Interviewer: What is the target?

Designer: Translation initiation factor 2 subunit beta from an unclassified Klosneuvirinae virus, possibly just one domain of it.

Interviewer: The target sequence is MNEQLYSIDYLVDRLYTELNEKASTNKKMILDKPIVKAKDKKTIFLNFTSTCNKLNRPVQDVKLYFEKEMNVISNLNSQGSLIIVGIFRENHIMKVLSSYINDFVKCKECGNCDTEIVKEDRITYNRCMICKSKKALI

The starting binder, a 66-residue minibinder, is SPAYYKQFYPNFSAEEMKELIEFLQEQREEIIKENPKLSKKEIKEFKEKADIIYKSLLEFLDFLEN

Where does it sit?

Designer: Its two helices lie against a target helix running from about Ile8 to Ala23. Its N-terminal loop follows the target's loop from Lys28 to Lys33 and reaches a second target helix around Met94. Every structure and outcome here is computed, with nothing measured in an assay.

Interviewer: Take four binder mutations together: leucine 38 to alanine, phenylalanine 46 to tyrosine, alanine 50 to glutamate and isoleucine 53 to leucine. On the target, these positions touch, respectively, Leu11; Ile8, Leu11 and Val12; Leu15, faintly; and Tyr16. Is predicted binding up, down or flat?

Designer: Far down, with no reliable placement of the binder. Adding a hydroxyl and a charge to a greasy face may be costly, but no single mutation can be blamed.

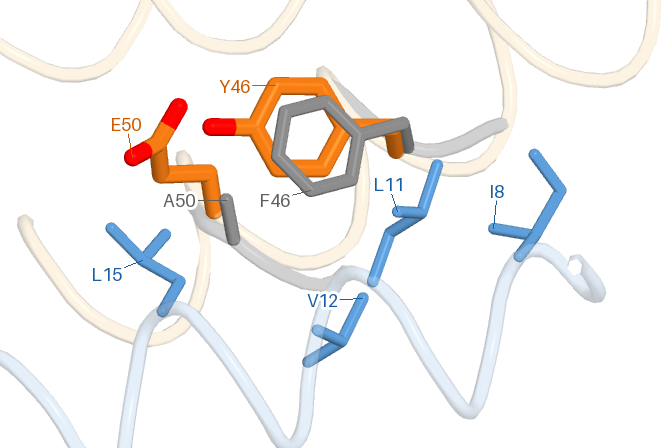
Phenylalanine 46 to tyrosine and alanine 50 to glutamate, overlaid on the earlier pose near target Ile8, Leu11, Val12 and Leu15, with old side chains gray, new ones orange and target residues blue. Throughout, dashed lines are the polar contacts of just the one model drawn; a bond that most other predictions lack is treated as absent in the text.

Interviewer: Now proline 10 to aspartate, glutamate 16 to isoleucine, phenylalanine 23 to isoleucine and alanine 50 to threonine. Pro10 rests on target Met29, Leu31 and Ile101, Glu16 pairs with target Lys28, Phe23 covers target Glu18, Leu19 and Lys22, and Ala50 grazes target Leu15. True or false: predicted affinity rises.

Designer: False, it falls steeply, and the complex is too uncertain to read. Plausible causes include putting aspartate in a hydrophobic spot and removing a salt bridge.

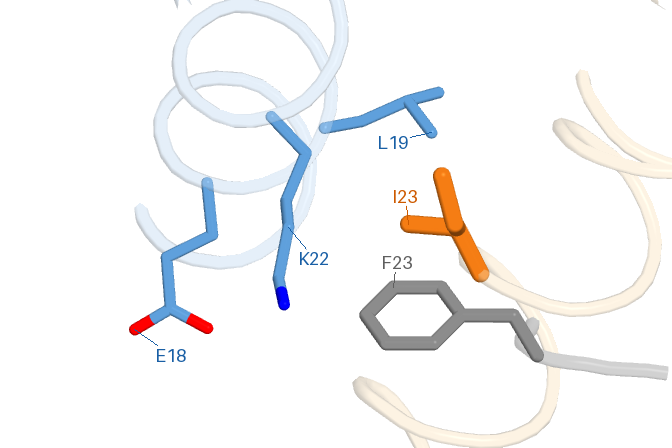
Phenylalanine 23 to isoleucine, beside target Glu18, Leu19 and Lys22.

Interviewer: Consider glutamine 27 to arginine with arginine 28 to lysine. Gln27 hydrogen-bonds to target Glu18, and Arg28 leans on target Leu15. Would you tag the prediction better, worse or tie?

Designer: Better, so this becomes the current lead. Arg27 forms a salt bridge with target Glu18 and lies against target Leu15, which the binder's Lys28 only brushes. The new charge pair probably outweighs repulsion from nearby target Arg14, though the two mutations aren't separated.

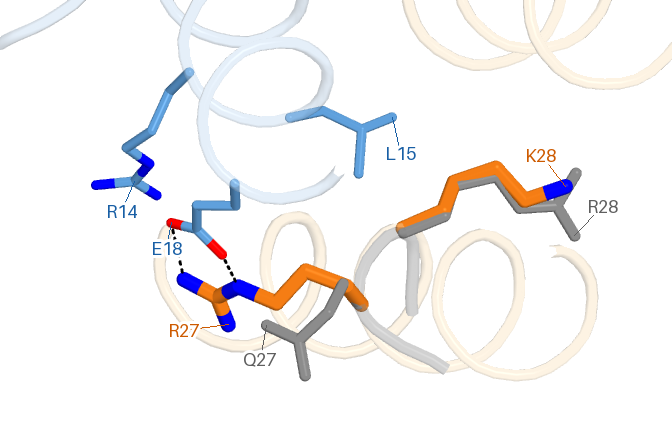
Glutamine 27 to arginine and arginine 28 to lysine, with target Arg14, Leu15 and Glu18.

Interviewer: What about tyrosine 5 to methionine? The ring rests against target Tyr16. Is predicted binding lower or higher?

Designer: Lower. Methionine finds no lasting contact with the target, which suggests that a flexible chain can't replace the contact between two aromatic rings here.

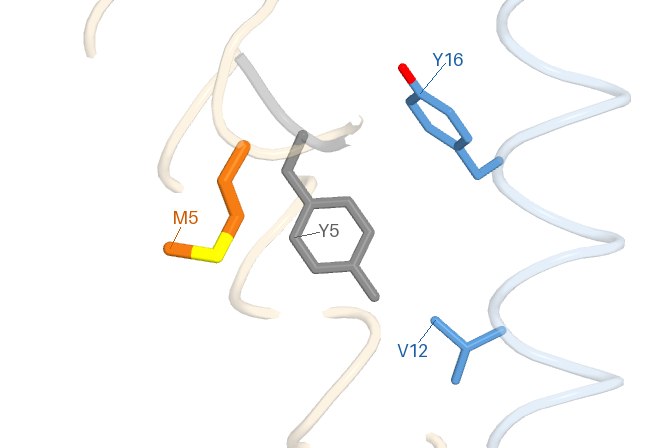
Tyrosine 5 to methionine, near target Val12 and Tyr16.

Interviewer: And phenylalanine 12 to methionine? Phe12 touches target Ala23 and Lys28. Up, down or flat in the prediction?

Designer: Essentially flat, so the current lead stays. Methionine keeps target Lys28 and loses Ala23, while the binder's Asn11 gains a hydrogen bond to the backbone of target Lys27. The ring seems dispensable.

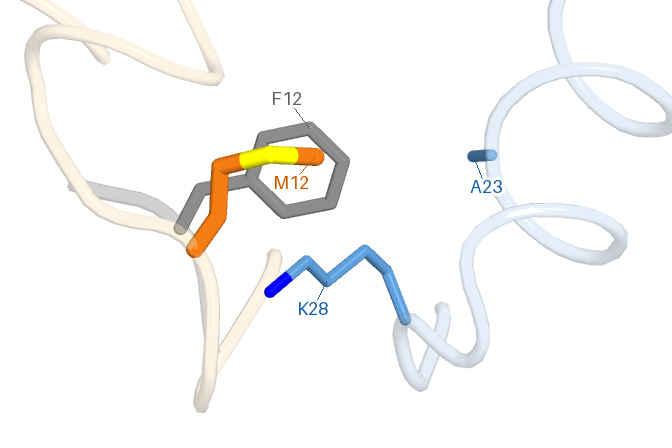
Phenylalanine 12 to methionine, beside target Ala23 and Lys28.

Interviewer: Take glutamate 16 to tyrosine with arginine 27 to leucine. The old residues form salt bridges with target Lys28 and Glu18, respectively. True or false: expected affinity improves.

Designer: False, it drops sharply, and no dependable binding arrangement emerges. Losing both charge pairs at once is the likely reason.

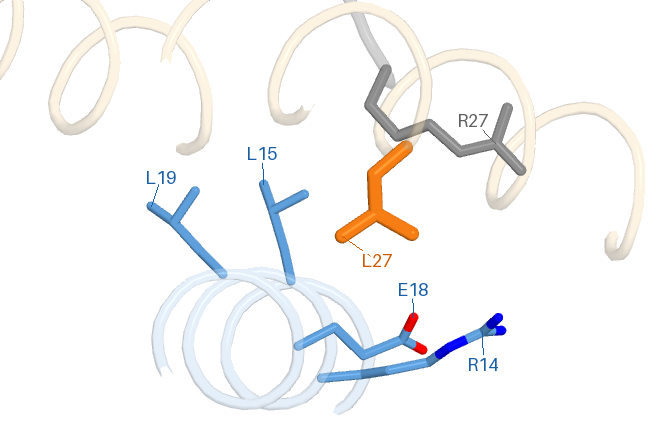
Arginine 27 to leucine, with target Arg14, Leu15, Glu18 and Leu19.

Interviewer: How about glutamate 16 to asparagine alone, at that same bridge to target Lys28? Is it predicted better, worse or tied?

Designer: Worse. Asparagine hardly reaches the lysine, and the binder's Asn11 loses its hydrogen bond to the backbone of target Gly111. This isolates position 16 and suggests that glutamate's charge and length matter.

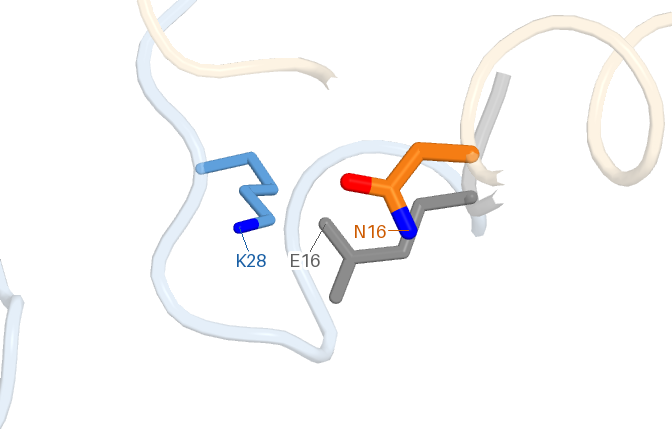
Glutamate 16 to asparagine, beside target Lys28.

Interviewer: On the binder's second helix, there's phenylalanine 60 to valine. Phe60 sits against target Met94. Lower or higher computed binding?

Designer: Lower. Valine makes no consistent target contact, probably because it is too short. The binder's loop also loses some contacts, including that of Pro10 with target Met29.

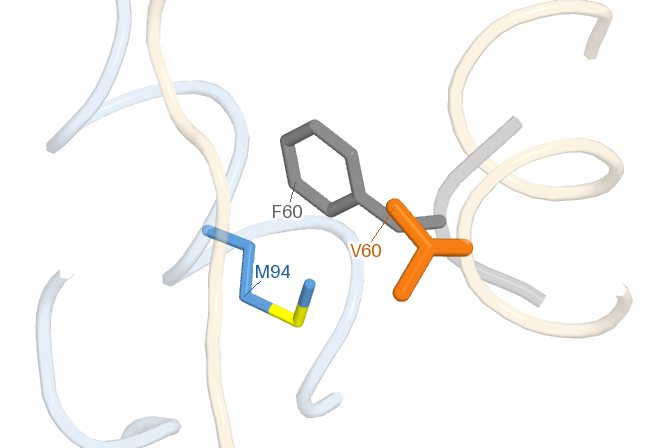
Phenylalanine 60 to valine, near target Met94.

Interviewer: Now phenylalanine 8 to methionine. Phe8 has a backbone-to-backbone hydrogen bond with target Leu31, and nestles among target Leu31, Met94, Leu97 and Ser98. Does predicted binding go up, go down or stay flat?

Designer: About flat, and the mutation isn't kept. Methionine retains the backbone bond and the packing with target Leu31 but loses the other three partners. The binder's Gln7 gains a hydrogen bond to target Asp32. The backbone pairing may matter more than the ring.

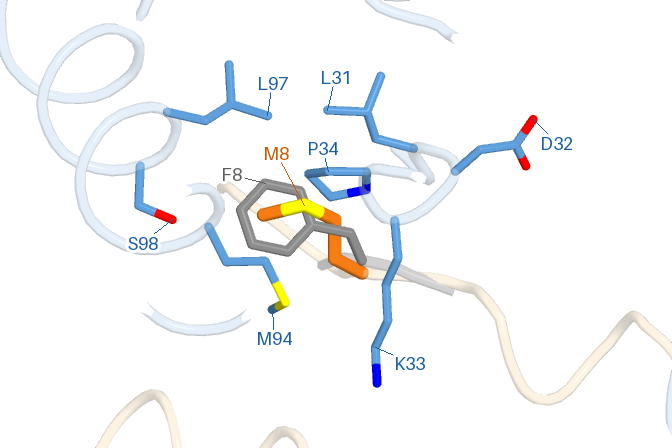
Phenylalanine 8 to methionine, among target Leu31, Asp32, Lys33, Pro34, Met94, Leu97 and Ser98.

Interviewer: Take phenylalanine 8 to leucine in that same pocket, plus arginine 27 to lysine at the bridge to target Glu18. True or false: modelled affinity increases.

Designer: False, it falls a long way. Lys27 keeps the salt bridge. Leu8 still touches target Leu31 but lacks the backbone bond that methionine preserved, and the binder's Phe60 loses target Met94. That points toward position 8, although lysine could contribute.

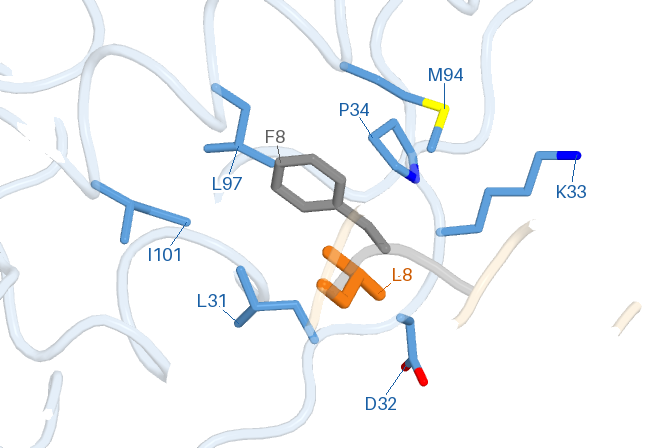
Phenylalanine 8 to leucine, among target Leu31, Asp32, Lys33, Pro34, Met94, Leu97 and Ile101.

Interviewer: What about glutamate 34 to aspartate with phenylalanine 46 to glutamate? Glu34 pairs with target Arg14, and Phe46 covers target Ile8, Leu11 and Val12. Which tag fits the prediction: better, worse or tie?

Designer: Much worse, with no trustworthy pose. A carboxylate against three hydrophobic side chains is the likelier problem, though the shorter acid at position 34 may also hurt.

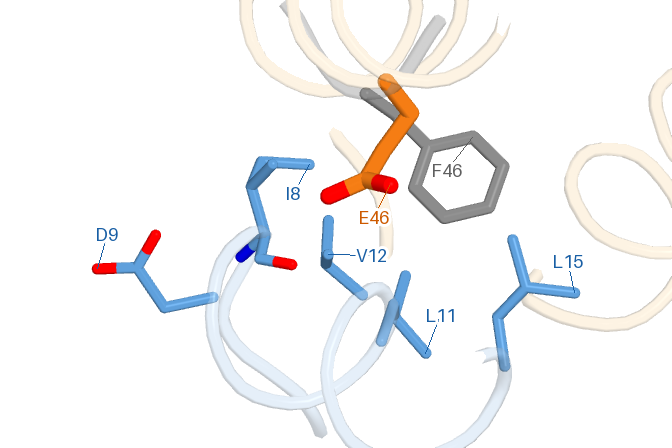
Phenylalanine 46 to glutamate, overlaid on the earlier pose near target Ile8, Asp9, Leu11, Val12 and Leu15.

Interviewer: Consider lysine 6 to arginine, phenylalanine 23 to glutamate, leucine 24 to methionine and lysine 28 to arginine. Lys6 has a backbone hydrogen bond with target Lys33, close to its like charge. Phe23 covers target Glu18, Leu19 and Lys22, Leu24 meets target Leu15 and Leu19, and the binder's Lys28 skims target Leu15. Is expected binding lower or higher?

Designer: Lower, despite new salt bridges from Arg6 to target Glu90 and from Glu23 to target Lys22. Met24 keeps its position's partners, and Arg28 settles on target Leu15. The backbone bond at position 6 and some packing at 23 disappear, which may outweigh those gains.

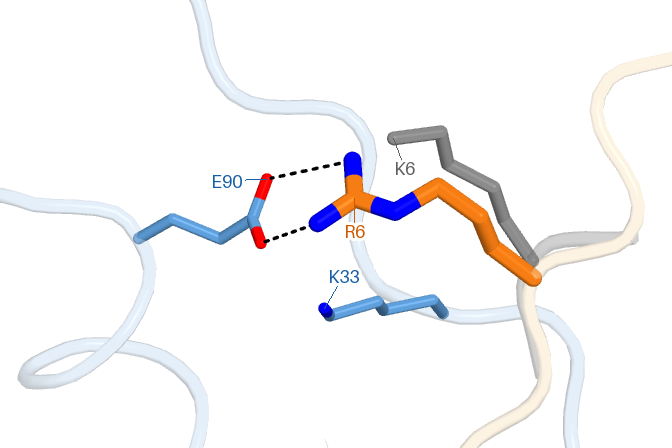
Lysine 6 to arginine, with target Lys33 and Glu90.

Interviewer: Now lysine 6 to tyrosine, glutamine 7 to asparagine, phenylalanine 12 to methionine and leucine 57 to glutamine. Lys6 adjoins target Lys33, Gln7 hydrogen-bonds to target Tyr16 and touches target Ile30, Phe12 meets target Ala23 and Lys28, and Leu57 meets target Leu19. Is the prediction up, down or flat?

Designer: Up, and all four enter the current lead. Tyr6 lies along target Lys33 without the charge repulsion, though also without the backbone bond. Asn7 hydrogen-bonds to both target Tyr16 and Asn20. Met12 still touches target Lys28, and Gln57 target Leu19. Since Met12 alone was neutral, positions 6 and 7 are plausible contributors, but neither is isolated.

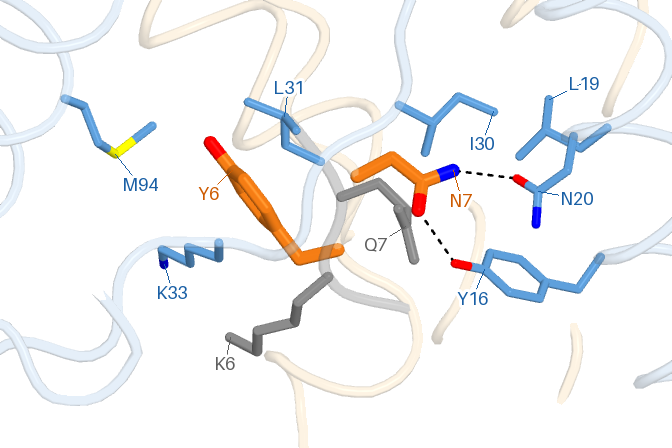
Glutamine 7 to asparagine and lysine 6 to tyrosine, among target Tyr16, Leu19, Asn20, Ile30, Leu31, Lys33 and Met94.

Interviewer: Take tyrosine 9 to tryptophan with glutamate 16 to isoleucine. Tyr9 touches target Ala23 and Ile30, and Glu16 pairs with target Lys28. True or false: predicted affinity goes up.

Designer: False, it goes far down. Tryptophan adds contacts with target Leu19, Asn20, Lys28 and Met29, but Ile16 can only rest against that lysine. The bridge from the binder's Glu34 to target Arg14 also goes. Losing Glu16's charge fits the asparagine result, though tryptophan might crowd the loop too.

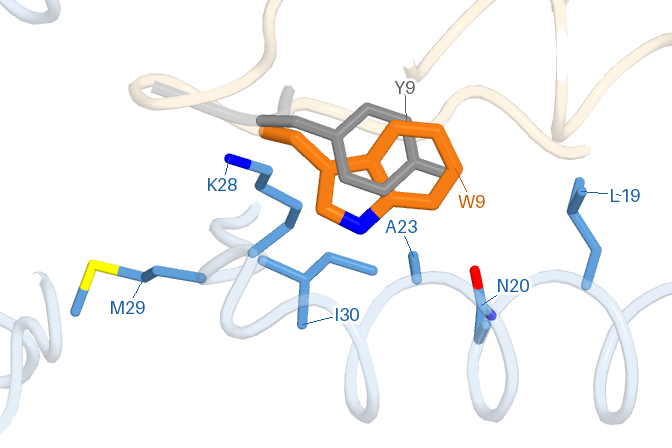
Tyrosine 9 to tryptophan, among target Leu19, Asn20, Ala23, Lys28, Met29 and Ile30.

Interviewer: And glutamate 59 to phenylalanine? Glu59 has a salt bridge with target Lys33. Better, worse or tie, as computed?

Designer: Better, and it joins the current lead. The ring packs against target Lys33 and Met94. The binder's Tyr6 gains a backbone bond with that lysine, and Phe8 regains contact with target Ser98. Covering the methionine and the lysine's hydrocarbon stem seems worth more than this charge pair.

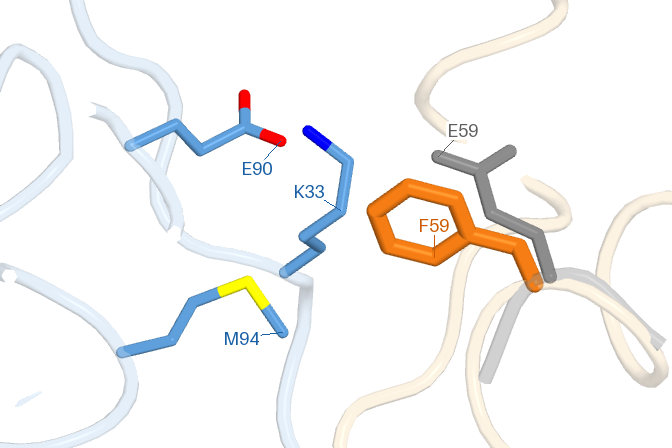
Glutamate 59 to phenylalanine, with target Lys33, Glu90 and Met94.

Interviewer: What about arginine 27 to methionine with leucine 38 to alanine? Arg27 touches target Leu15 and bridges to target Glu18, while Leu38 touches target Leu11. Is predicted binding lower or higher?

Designer: Lower. Methionine keeps the packing and removes the repulsion with target Arg14, but forms no salt bridge. Alanine no longer holds target Leu11. Either loss could explain the drop.

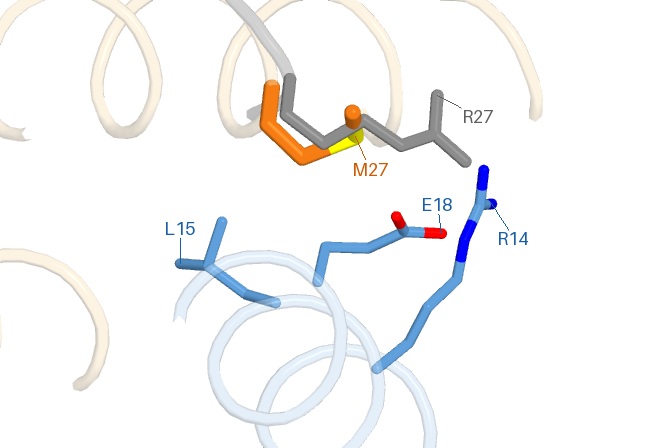
Arginine 27 to methionine, with target Arg14, Leu15 and Glu18.

Interviewer: Which design comes out best overall?

Designer: The one carrying Tyr6, Asn7, Met12, Arg27, Lys28, Gln57 and Phe59. It is predicted to bind far better than the start, with a confidently modelled interface. Its sequence is SPAYYYNFYPNMSAEEMKELIEFLQERKEEIIKENPKLSKKEIKEFKEKADIIYKSQLFFLDFLEN

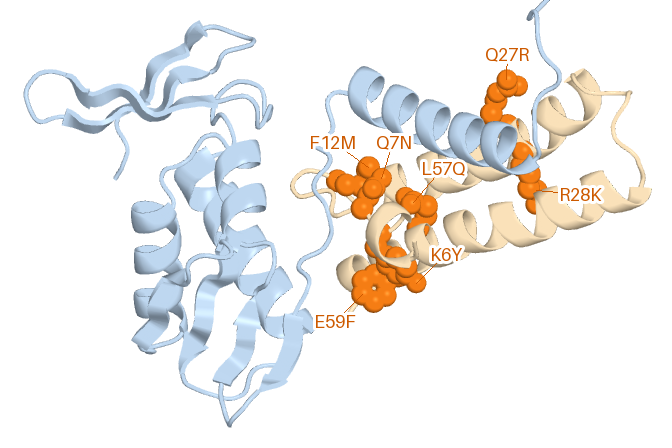
The whole final complex, with the target pale blue, the binder pale orange and side chains that differ from the start as orange spheres.

Interviewer: So what does this target want from a binder?

Designer: The predictions favor a loop that pairs its backbone with target Leu31 and Lys33, through binder positions 8 and 6. Phenylalanine or methionine suits position 8. The best design also has Asn7 bonding to target Tyr16 and Asn20, Pro10 on a hydrophobic patch, and Asn11 bonding to the target's backbone.

Single mutations support an aromatic ring at binder position 5 for target Tyr16, rings at 59 and 60 near target Met94, and glutamate at 16 for target Lys28. Combined mutations suggest, less firmly, arginine at 27 for target Glu18, and sizable hydrophobic side chains at 38 and 46 for the patch around target Leu11.

The predictions argue against placing charges on that patch, shrinking those hydrophobic side chains or neutralizing position 16. Extra contacts and salt bridges don't guarantee a predicted gain, particularly when they come at the cost of a backbone hydrogen bond or Glu16's charge pair.